A binder for this site on a Nostocales type II toxin-antitoxin system VapC family toxin faced a problem of mixed chemistry. The surface, mostly helical, placed aliphatic and aromatic side chains beside charged ones, so covering its nonpolar parts also meant accommodating polar groups that would otherwise be surrounded by water.

The target sequence was: MYLLDTNHCTFLIEAEPKVVNHFRELGQVTLATSATVAGELRFMSQNSQQETANFIKIRAFLNRIDIYPIDAETAEVYGDFKSEIIKRFAVKEKSKRQTTKLQEIGIGENDLWIAATALRHSLILVTSDSDFQRMRQVREFSVESWI

The starting design, a helical minibinder of 89 residues, was: SVSEKLFENAMDALADMAVDYAWGKDRNEAIEEAAEKIKEKRGIEKAGKELVEAMKELMEELDIDKLKDAEILEKEGKKFAEIVNKYIQ

A model of the two together, with the target as the first chain:
């Protein structure tokens, strides 16, 4: 099962030919995304002149895929993985690691939640964002790009 | 004038059709399902067969690939809802 990041969801919603063709060649595989991606898509629809039409397009897409919630087990993976990432990439001064923000390392909180979802459910994360390859230096998980 | 709900239902049906078609569903099947969805959502059952056929005729002239564009979806949805509204008068 494939877990889509926000950009790949957008590519499918806008029917980007390369992404749609790749999806069709896979032969009716099950698609999913995370609750955090669904929230990002909803927020993005609200800042356009065609807000209602964009929301309806997003809803039509989301109705056809699974949406993974943030459950207790995913939150546990997130917390553990965040600590490991900070230890791996933070500055050498040990006293600063406890106050290091994930943003200071250049990794977004939403991206970490997506990775935690993929780890928790053993999903193939579909993304082109190089930050996920940086996360894979800490824990292995499957990543593909359809662009 | 066309109700906001009818307009939104028309856009829903067209957006569903566009996704189904883009993901490989047969064009005629996608059109048939979209027409039935509009019929089911709002007490149009009595106008049923004639409205469904009129909707299918209108959908046959659409470039479904262009419905991915939100401005086009909105324009076609309004046009579609206006015609549907005439049948339920």

All structures and outcomes here came from computational models, and none was checked by experiment.

Binder helix 1 lay along the target, with M11 against target A53 and I56, and D20 in a salt bridge with target R64. Helices 4 and 5 supplied further contacts, among them binder L73 against target A53 and K57. Each variant was made from the best design so far, called the reference, and compared with it. Mutations always refer to binder positions.

The first variant was K68Y, in helix 4. The lysine had rested against target E14 and A15 and formed a backbone hydrogen bond with target K57. The variant scored far below the reference, and no reliable binding arrangement emerged. A flexible, positive side chain plausibly suited the neighborhood of acidic E14 better than a rigid, neutral ring.

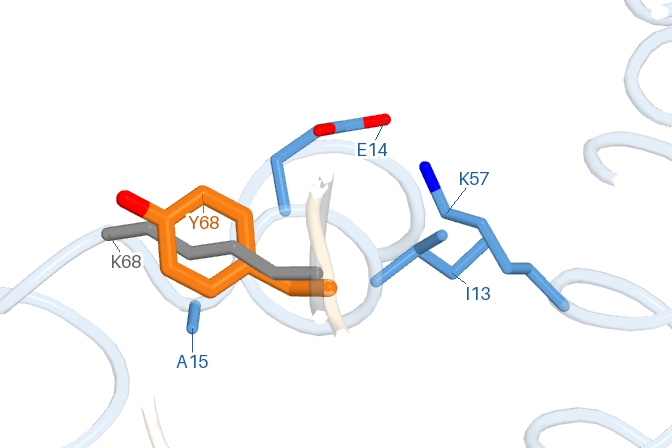
K68Y is shown near target I13, E14, A15 and K57, with the old side chain gray, the new one orange and target residues blue. The close-ups each come from a single predicted structure, whose polar contacts are dashed; the text counts only contacts that most of the models share.

A70Q changed a helix 5 alanine that sat against target Q50. Predicted binding was much weaker, and the model could not place the binder with confidence. The space that held a methyl group may have been too tight for glutamine.

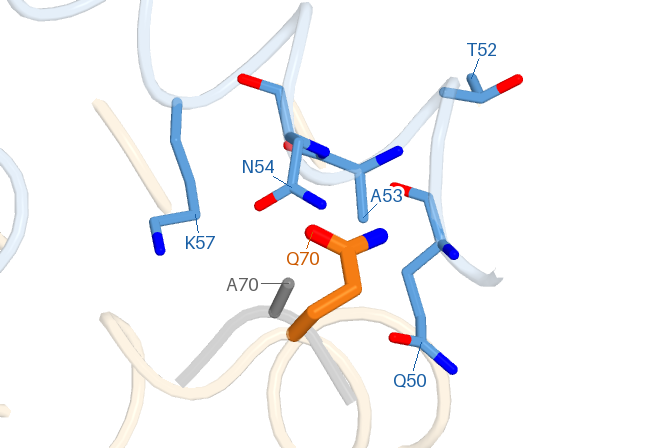
A70Q, laid onto the earlier design's pose, is shown with target Q50, T52, A53, N54 and K57.

K37E reversed a charge in helix 2, where the lysine lay close to the similarly positive target R64. This variant ranked far lower, with no dependable docked structure. Replacing a repulsion with a possible attraction had not helped, and the contacts did not explain why.

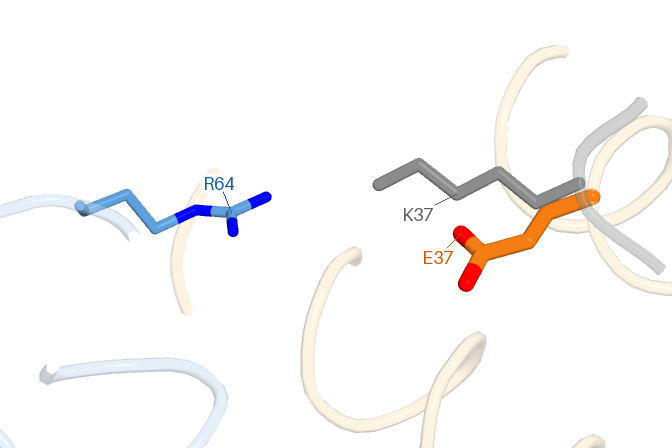
K37E is shown beside target R64.

K68D put aspartate in place of the lysine next to target E14, A15 and K57. It scored far below the reference, and its position on the target was uncertain. A short acid could have repelled E14. Since neutral tyrosine had also fared badly, losing the lysine's reach or positive charge was a likely common cause.

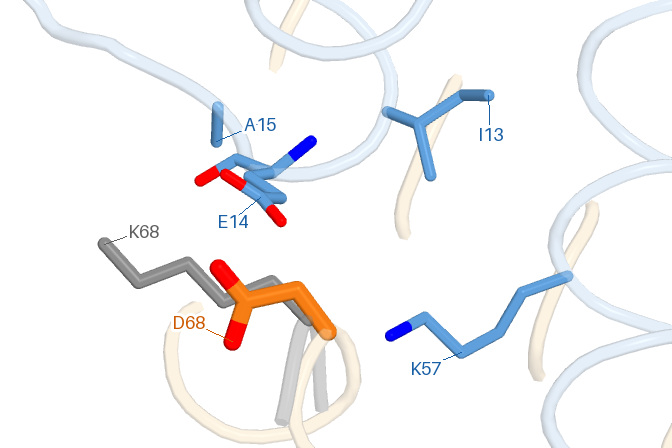
K68D is shown among target I13, E14, A15 and K57.

D12E+W23Y altered helix 1 twice. Binder D12 had formed a salt bridge with target R59, while W23 had lain against target F23, L31, F61 and R64. The pair ranked lower than the reference. Binder E12 kept the salt bridge, and Y23 made a hydrogen bond to the backbone of target L12, contacts with target L12, V20 and F23, and a backbone hydrogen bond with target Q28. Elsewhere, binder K68 lost its contacts with target E14 and A15. That loss may have outweighed the new bonds, but neither mutation could be blamed individually.

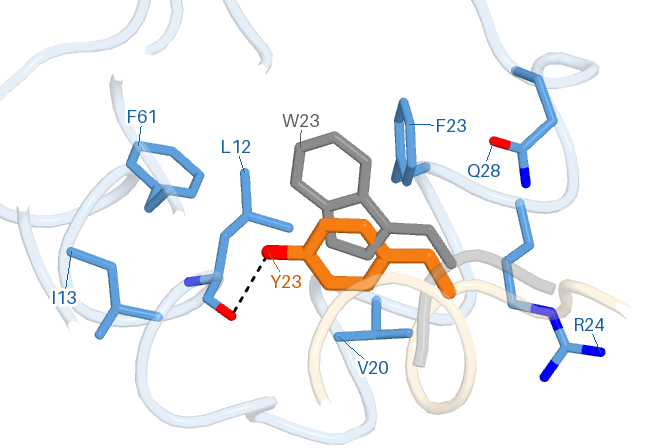
W23Y is shown with target L12, I13, V20, F23, R24, Q28 and F61.

W23R+E74D replaced the same tryptophan and shortened a helix 5 glutamate that touched target Q50 and A53. Predicted binding fell sharply, leaving no trustworthy model of the complex. Arginine would have brought a positive charge into a largely nonpolar patch bordered by target R64, although the mutation at position 74 could also have been responsible.

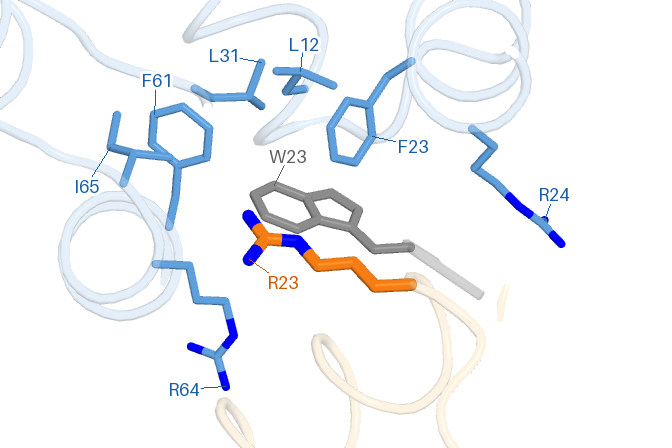
W23R, laid onto the earlier design's pose, is shown with target L12, F23, R24, L31, F61, R64 and I65.

D12E+V19L lengthened the acid paired with target R59 and enlarged a helix 1 valine that touched only target R64. This variant scored above the reference. Binder L19 now reached target A60 and F61 as well as R64, whereas E12 had no salt bridge and only grazed target I56, R59 and N63. Binder D16 loosened its contact with target R64, and K68 lost target A15. Leucine's fuller coverage of nonpolar surface was the likelier source of the gain, though this comparison did not separate the mutations. Both were carried forward in the new reference.

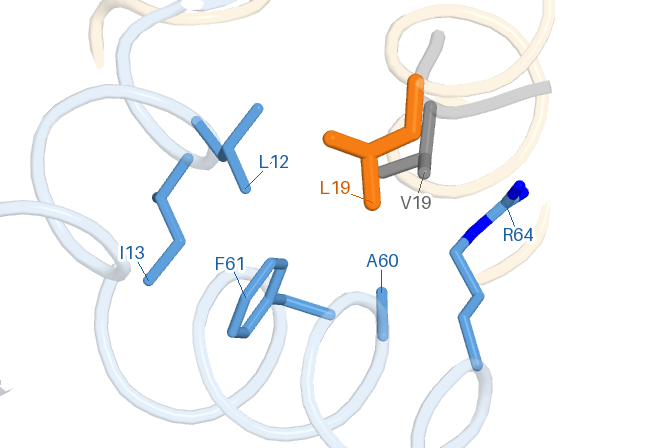
V19L is shown with target L12, I13, A60, F61 and R64.

I64S changed a helix 4 isoleucine with no persistent target contact. The variant ranked far lower. Serine made no lasting contact either, so the effect was presumably indirect: a small polar group may have weakened the packing that held the binder's helices in place.

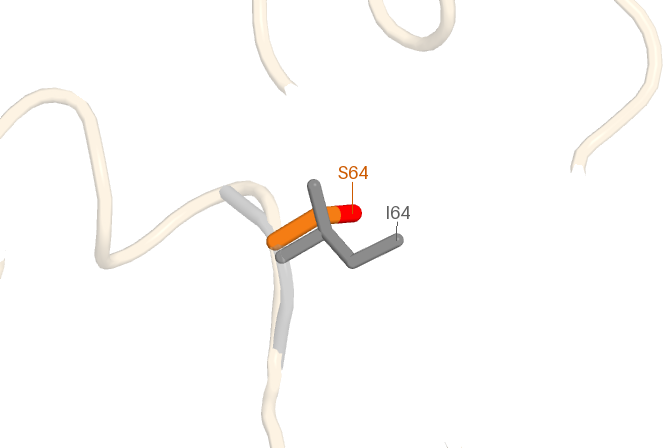
I64S is shown with no target residue near enough to be drawn.

E8F+E74D combined changes at a helix 1 glutamate lying against target I56 and the helix 5 glutamate lying against target Q50 and A53. Predicted binding was far weaker. Binder F8 met target T52 instead of I56, D74 only brushed target A53, and binder K37 was no longer close to target R64. Both mutated positions had given up their earlier packing, and either might have caused the decline.

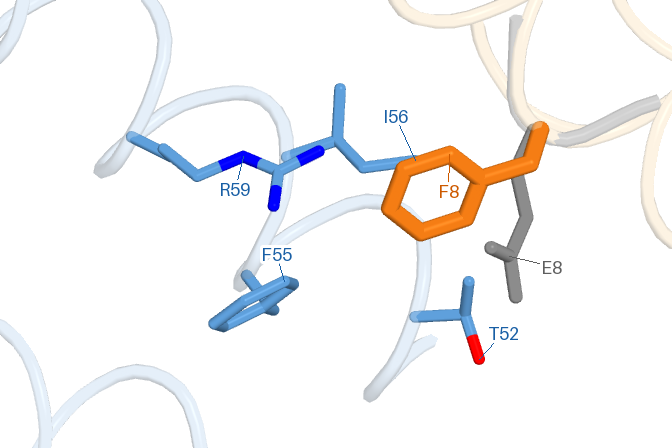
E8F is shown with target T52, F55, I56 and R59.

E74D was then made alone, removing one methylene from the side chain that touched target Q50 and A53. It too scored far below the reference. Aspartate kept only faint contact with those residues, although binder L73 regained contact with target A53. Because the charge was unchanged, the loss probably reflected shorter reach or aspartate's poorer fit in a helix. This mutation might therefore have accounted for both earlier results that included it, leaving W23R and E8F unresolved.

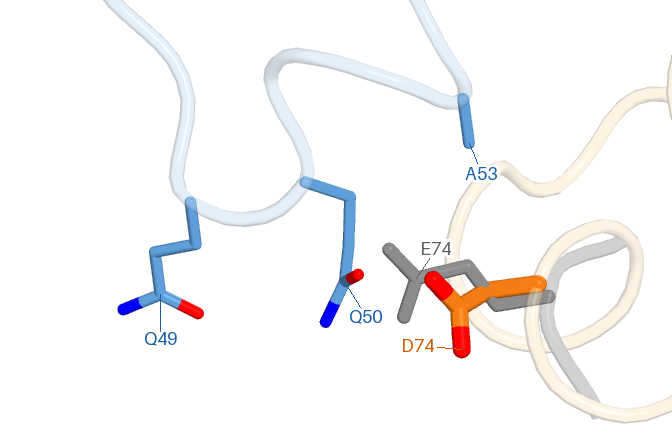
E74D is shown with target Q49, Q50 and A53.

E12R+E74Q reversed the charge of a residue lightly touching target I56, R59 and N63, and neutralized the glutamate at target Q50 and A53. The combination ranked much lower. Binder R12 only skimmed target I56, Q74 made marginal contact with target Q49, Q50 and A53, and binder K37 again lay away from target R64. Arginine may have been repelled by target R59. Glutamine had glutamate's length without reproducing its packing, hinting that charge also mattered at position 74, but the two effects could not be separated.

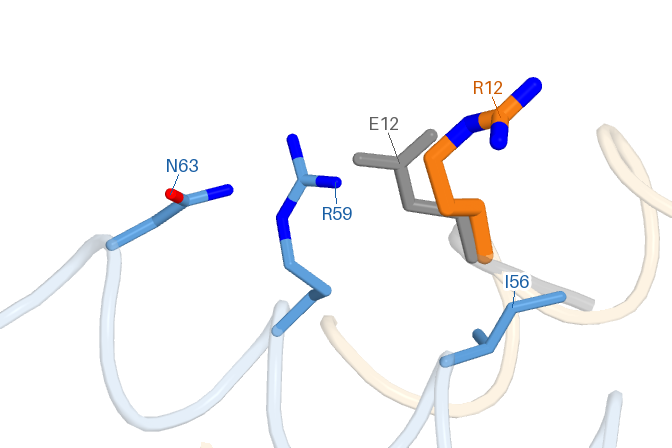
E12R is shown near target I56, R59 and N63.

A35V+D65E enlarged residues in helices 2 and 4, neither of which had a consistent target contact. The result was a score far below the reference. The replacements also stayed clear of the target, so the interface offered no explanation. Valine, which is branched close to the backbone and less suited to helices than alanine, may have disturbed the fold.

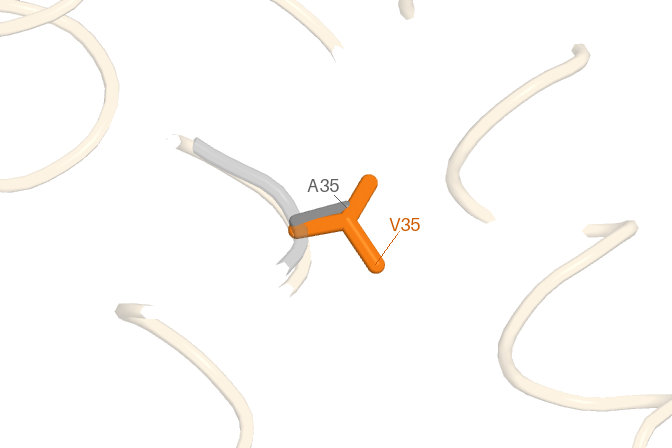
A35V is shown without target residues, none being close enough to draw.

E8I placed a nonpolar side chain where glutamate had rested against target I56. Predicted binding was weaker. Isoleucine made only slight contact with I56, despite their matching chemistry. As phenylalanine had also failed to keep this contact, glutamate's flexible, unbranched stem seemed better shaped for it.

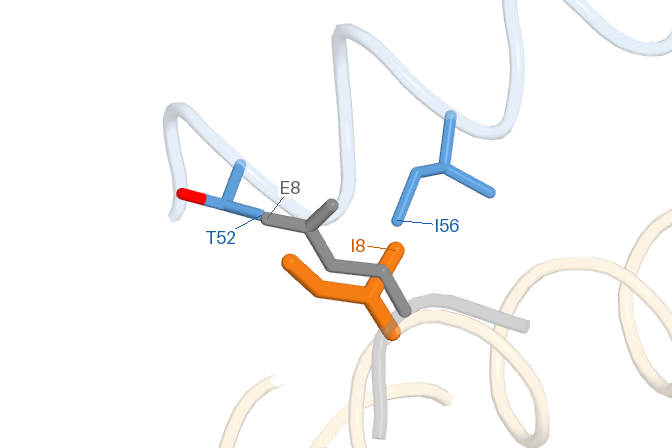
E8I is shown with target T52 and I56.

A70G removed the methyl group that met target Q50. The variant ranked far lower, with glycine only loosely approaching target Q50, A53 and K57. Together with A70Q, this suggested a closely fitted spot where alanine filled the space without crowding it. Glycine may also have destabilized helix 5.

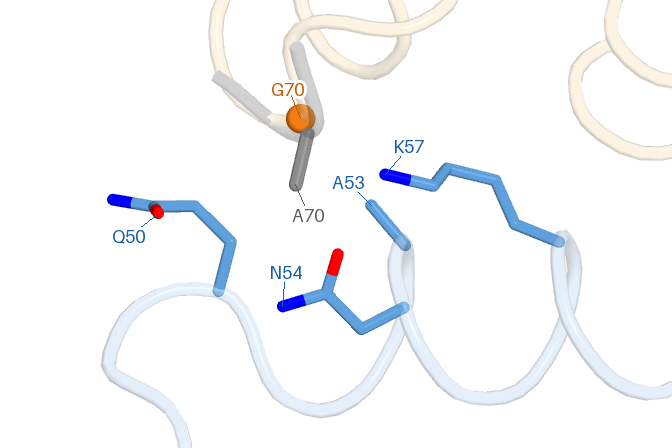
A70G is shown with target Q50, A53, N54 and K57.

W23Y was next made on its own, in the reference containing E12 and L19, where the tryptophan touched target F23, F61 and R64. It scored above the reference and was carried forward. Tyrosine lay against target L12, V20 and F23 and formed a hydrogen bond to the backbone of target L12. Its ring apparently satisfied the nonpolar patch while its hydroxyl supplied a polar anchor.

The earlier D12E+W23Y variant had made the same hydrogen bond yet ranked below the starting design, and it differed from this one only in having valine at position 19. Leucine was therefore beneficial in this setting. One helical turn from the tyrosine, it may have compensated by covering target F61, which the tyrosine did not engage.

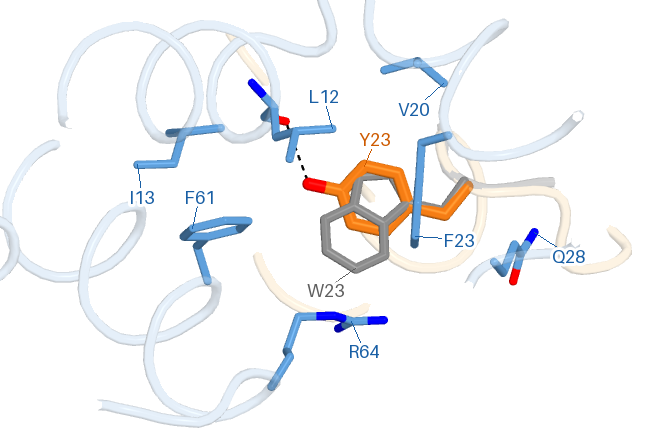
W23Y is shown with target L12, I13, V20, F23, Q28, F61 and R64.

D16N+E71K neutralized a helix 1 aspartate in slight contact with target A60 and R64, and reversed the charge of a helix 5 glutamate that grazed target Q50. Predicted binding was much weaker. Binder N16 formed hydrogen bonds with target R64, including a backbone one, and K71 settled against target Q50, but binder K68 lost target E14. That loss, or a more positive binder facing a basic surface, may have outweighed the added contacts.

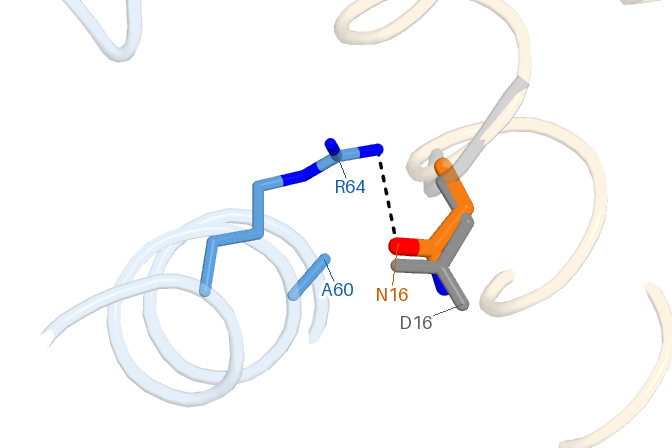
D16N, from the variant with E71K, is shown beside target A60 and R64.

D16N+K25M paired the same change near target A60 and R64 with one at a loop lysine that had no regular target contact. This variant ranked lower than the reference. Binder N16 again hydrogen-bonded to target R64, while M25 made no stable contact. The shared decline suggested that a negative charge near R64 was worth more than these hydrogen bonds, although D16N was never tested alone.

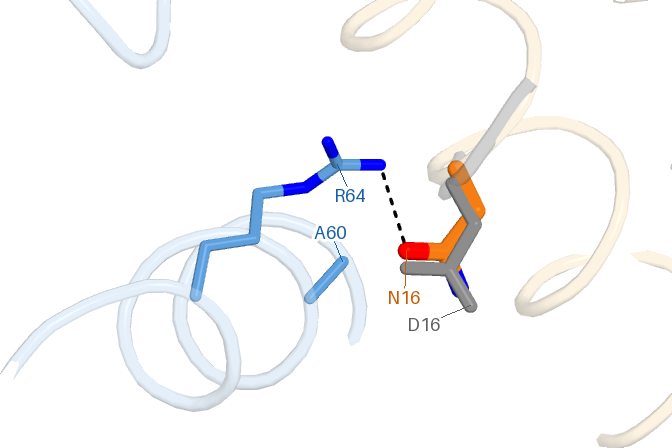
D16N, from the variant with K25M, is shown beside target A60 and R64.

The best design overall was D12E+V19L+W23Y, which ranked far above the starting design and had a confidently modelled interface. Its sequence was: SVSEKLFENAMEALADMALDYAYGKDRNEAIEEAAEKIKEKRGIEKAGKELVEAMKELMEELDIDKLKDAEILEKEGKKFAEIVNKYIQ

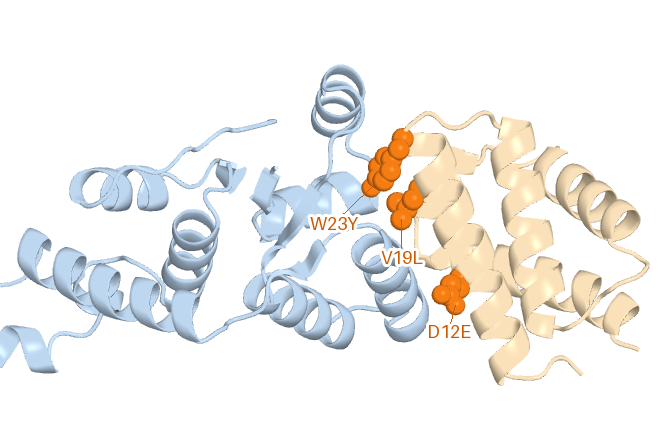
The final complex is shown with the target pale blue, the binder pale orange and the side chains that differ from the start as orange spheres.

The predictions favored a binder that covered the target's nonpolar patch from helix 1, with leucine at position 19 against target A60, F61 and R64 and, alongside that leucine, tyrosine at position 23 against target L12, V20 and F23, hydrogen-bonded to the L12 backbone. Binder M11 against target A53 and I56, the D20 salt bridge with target R64, and L73 against target K57 also carried the interface, though none was varied. Elsewhere the models preferred a long, positive lysine at position 68 by target E14 and K57, a small alanine at position 70 by target Q50, and flexible glutamates at positions 8 and 74.

The changes to avoid, on these predictions, were replacing binder K68, enlarging or shrinking A70, shortening E74, putting bulky nonpolar groups at position 8, reversing the charge of K37, and making I64 small and polar. With less certainty, the models also favored keeping acids at binder positions 12 and 16, near the target's arginines.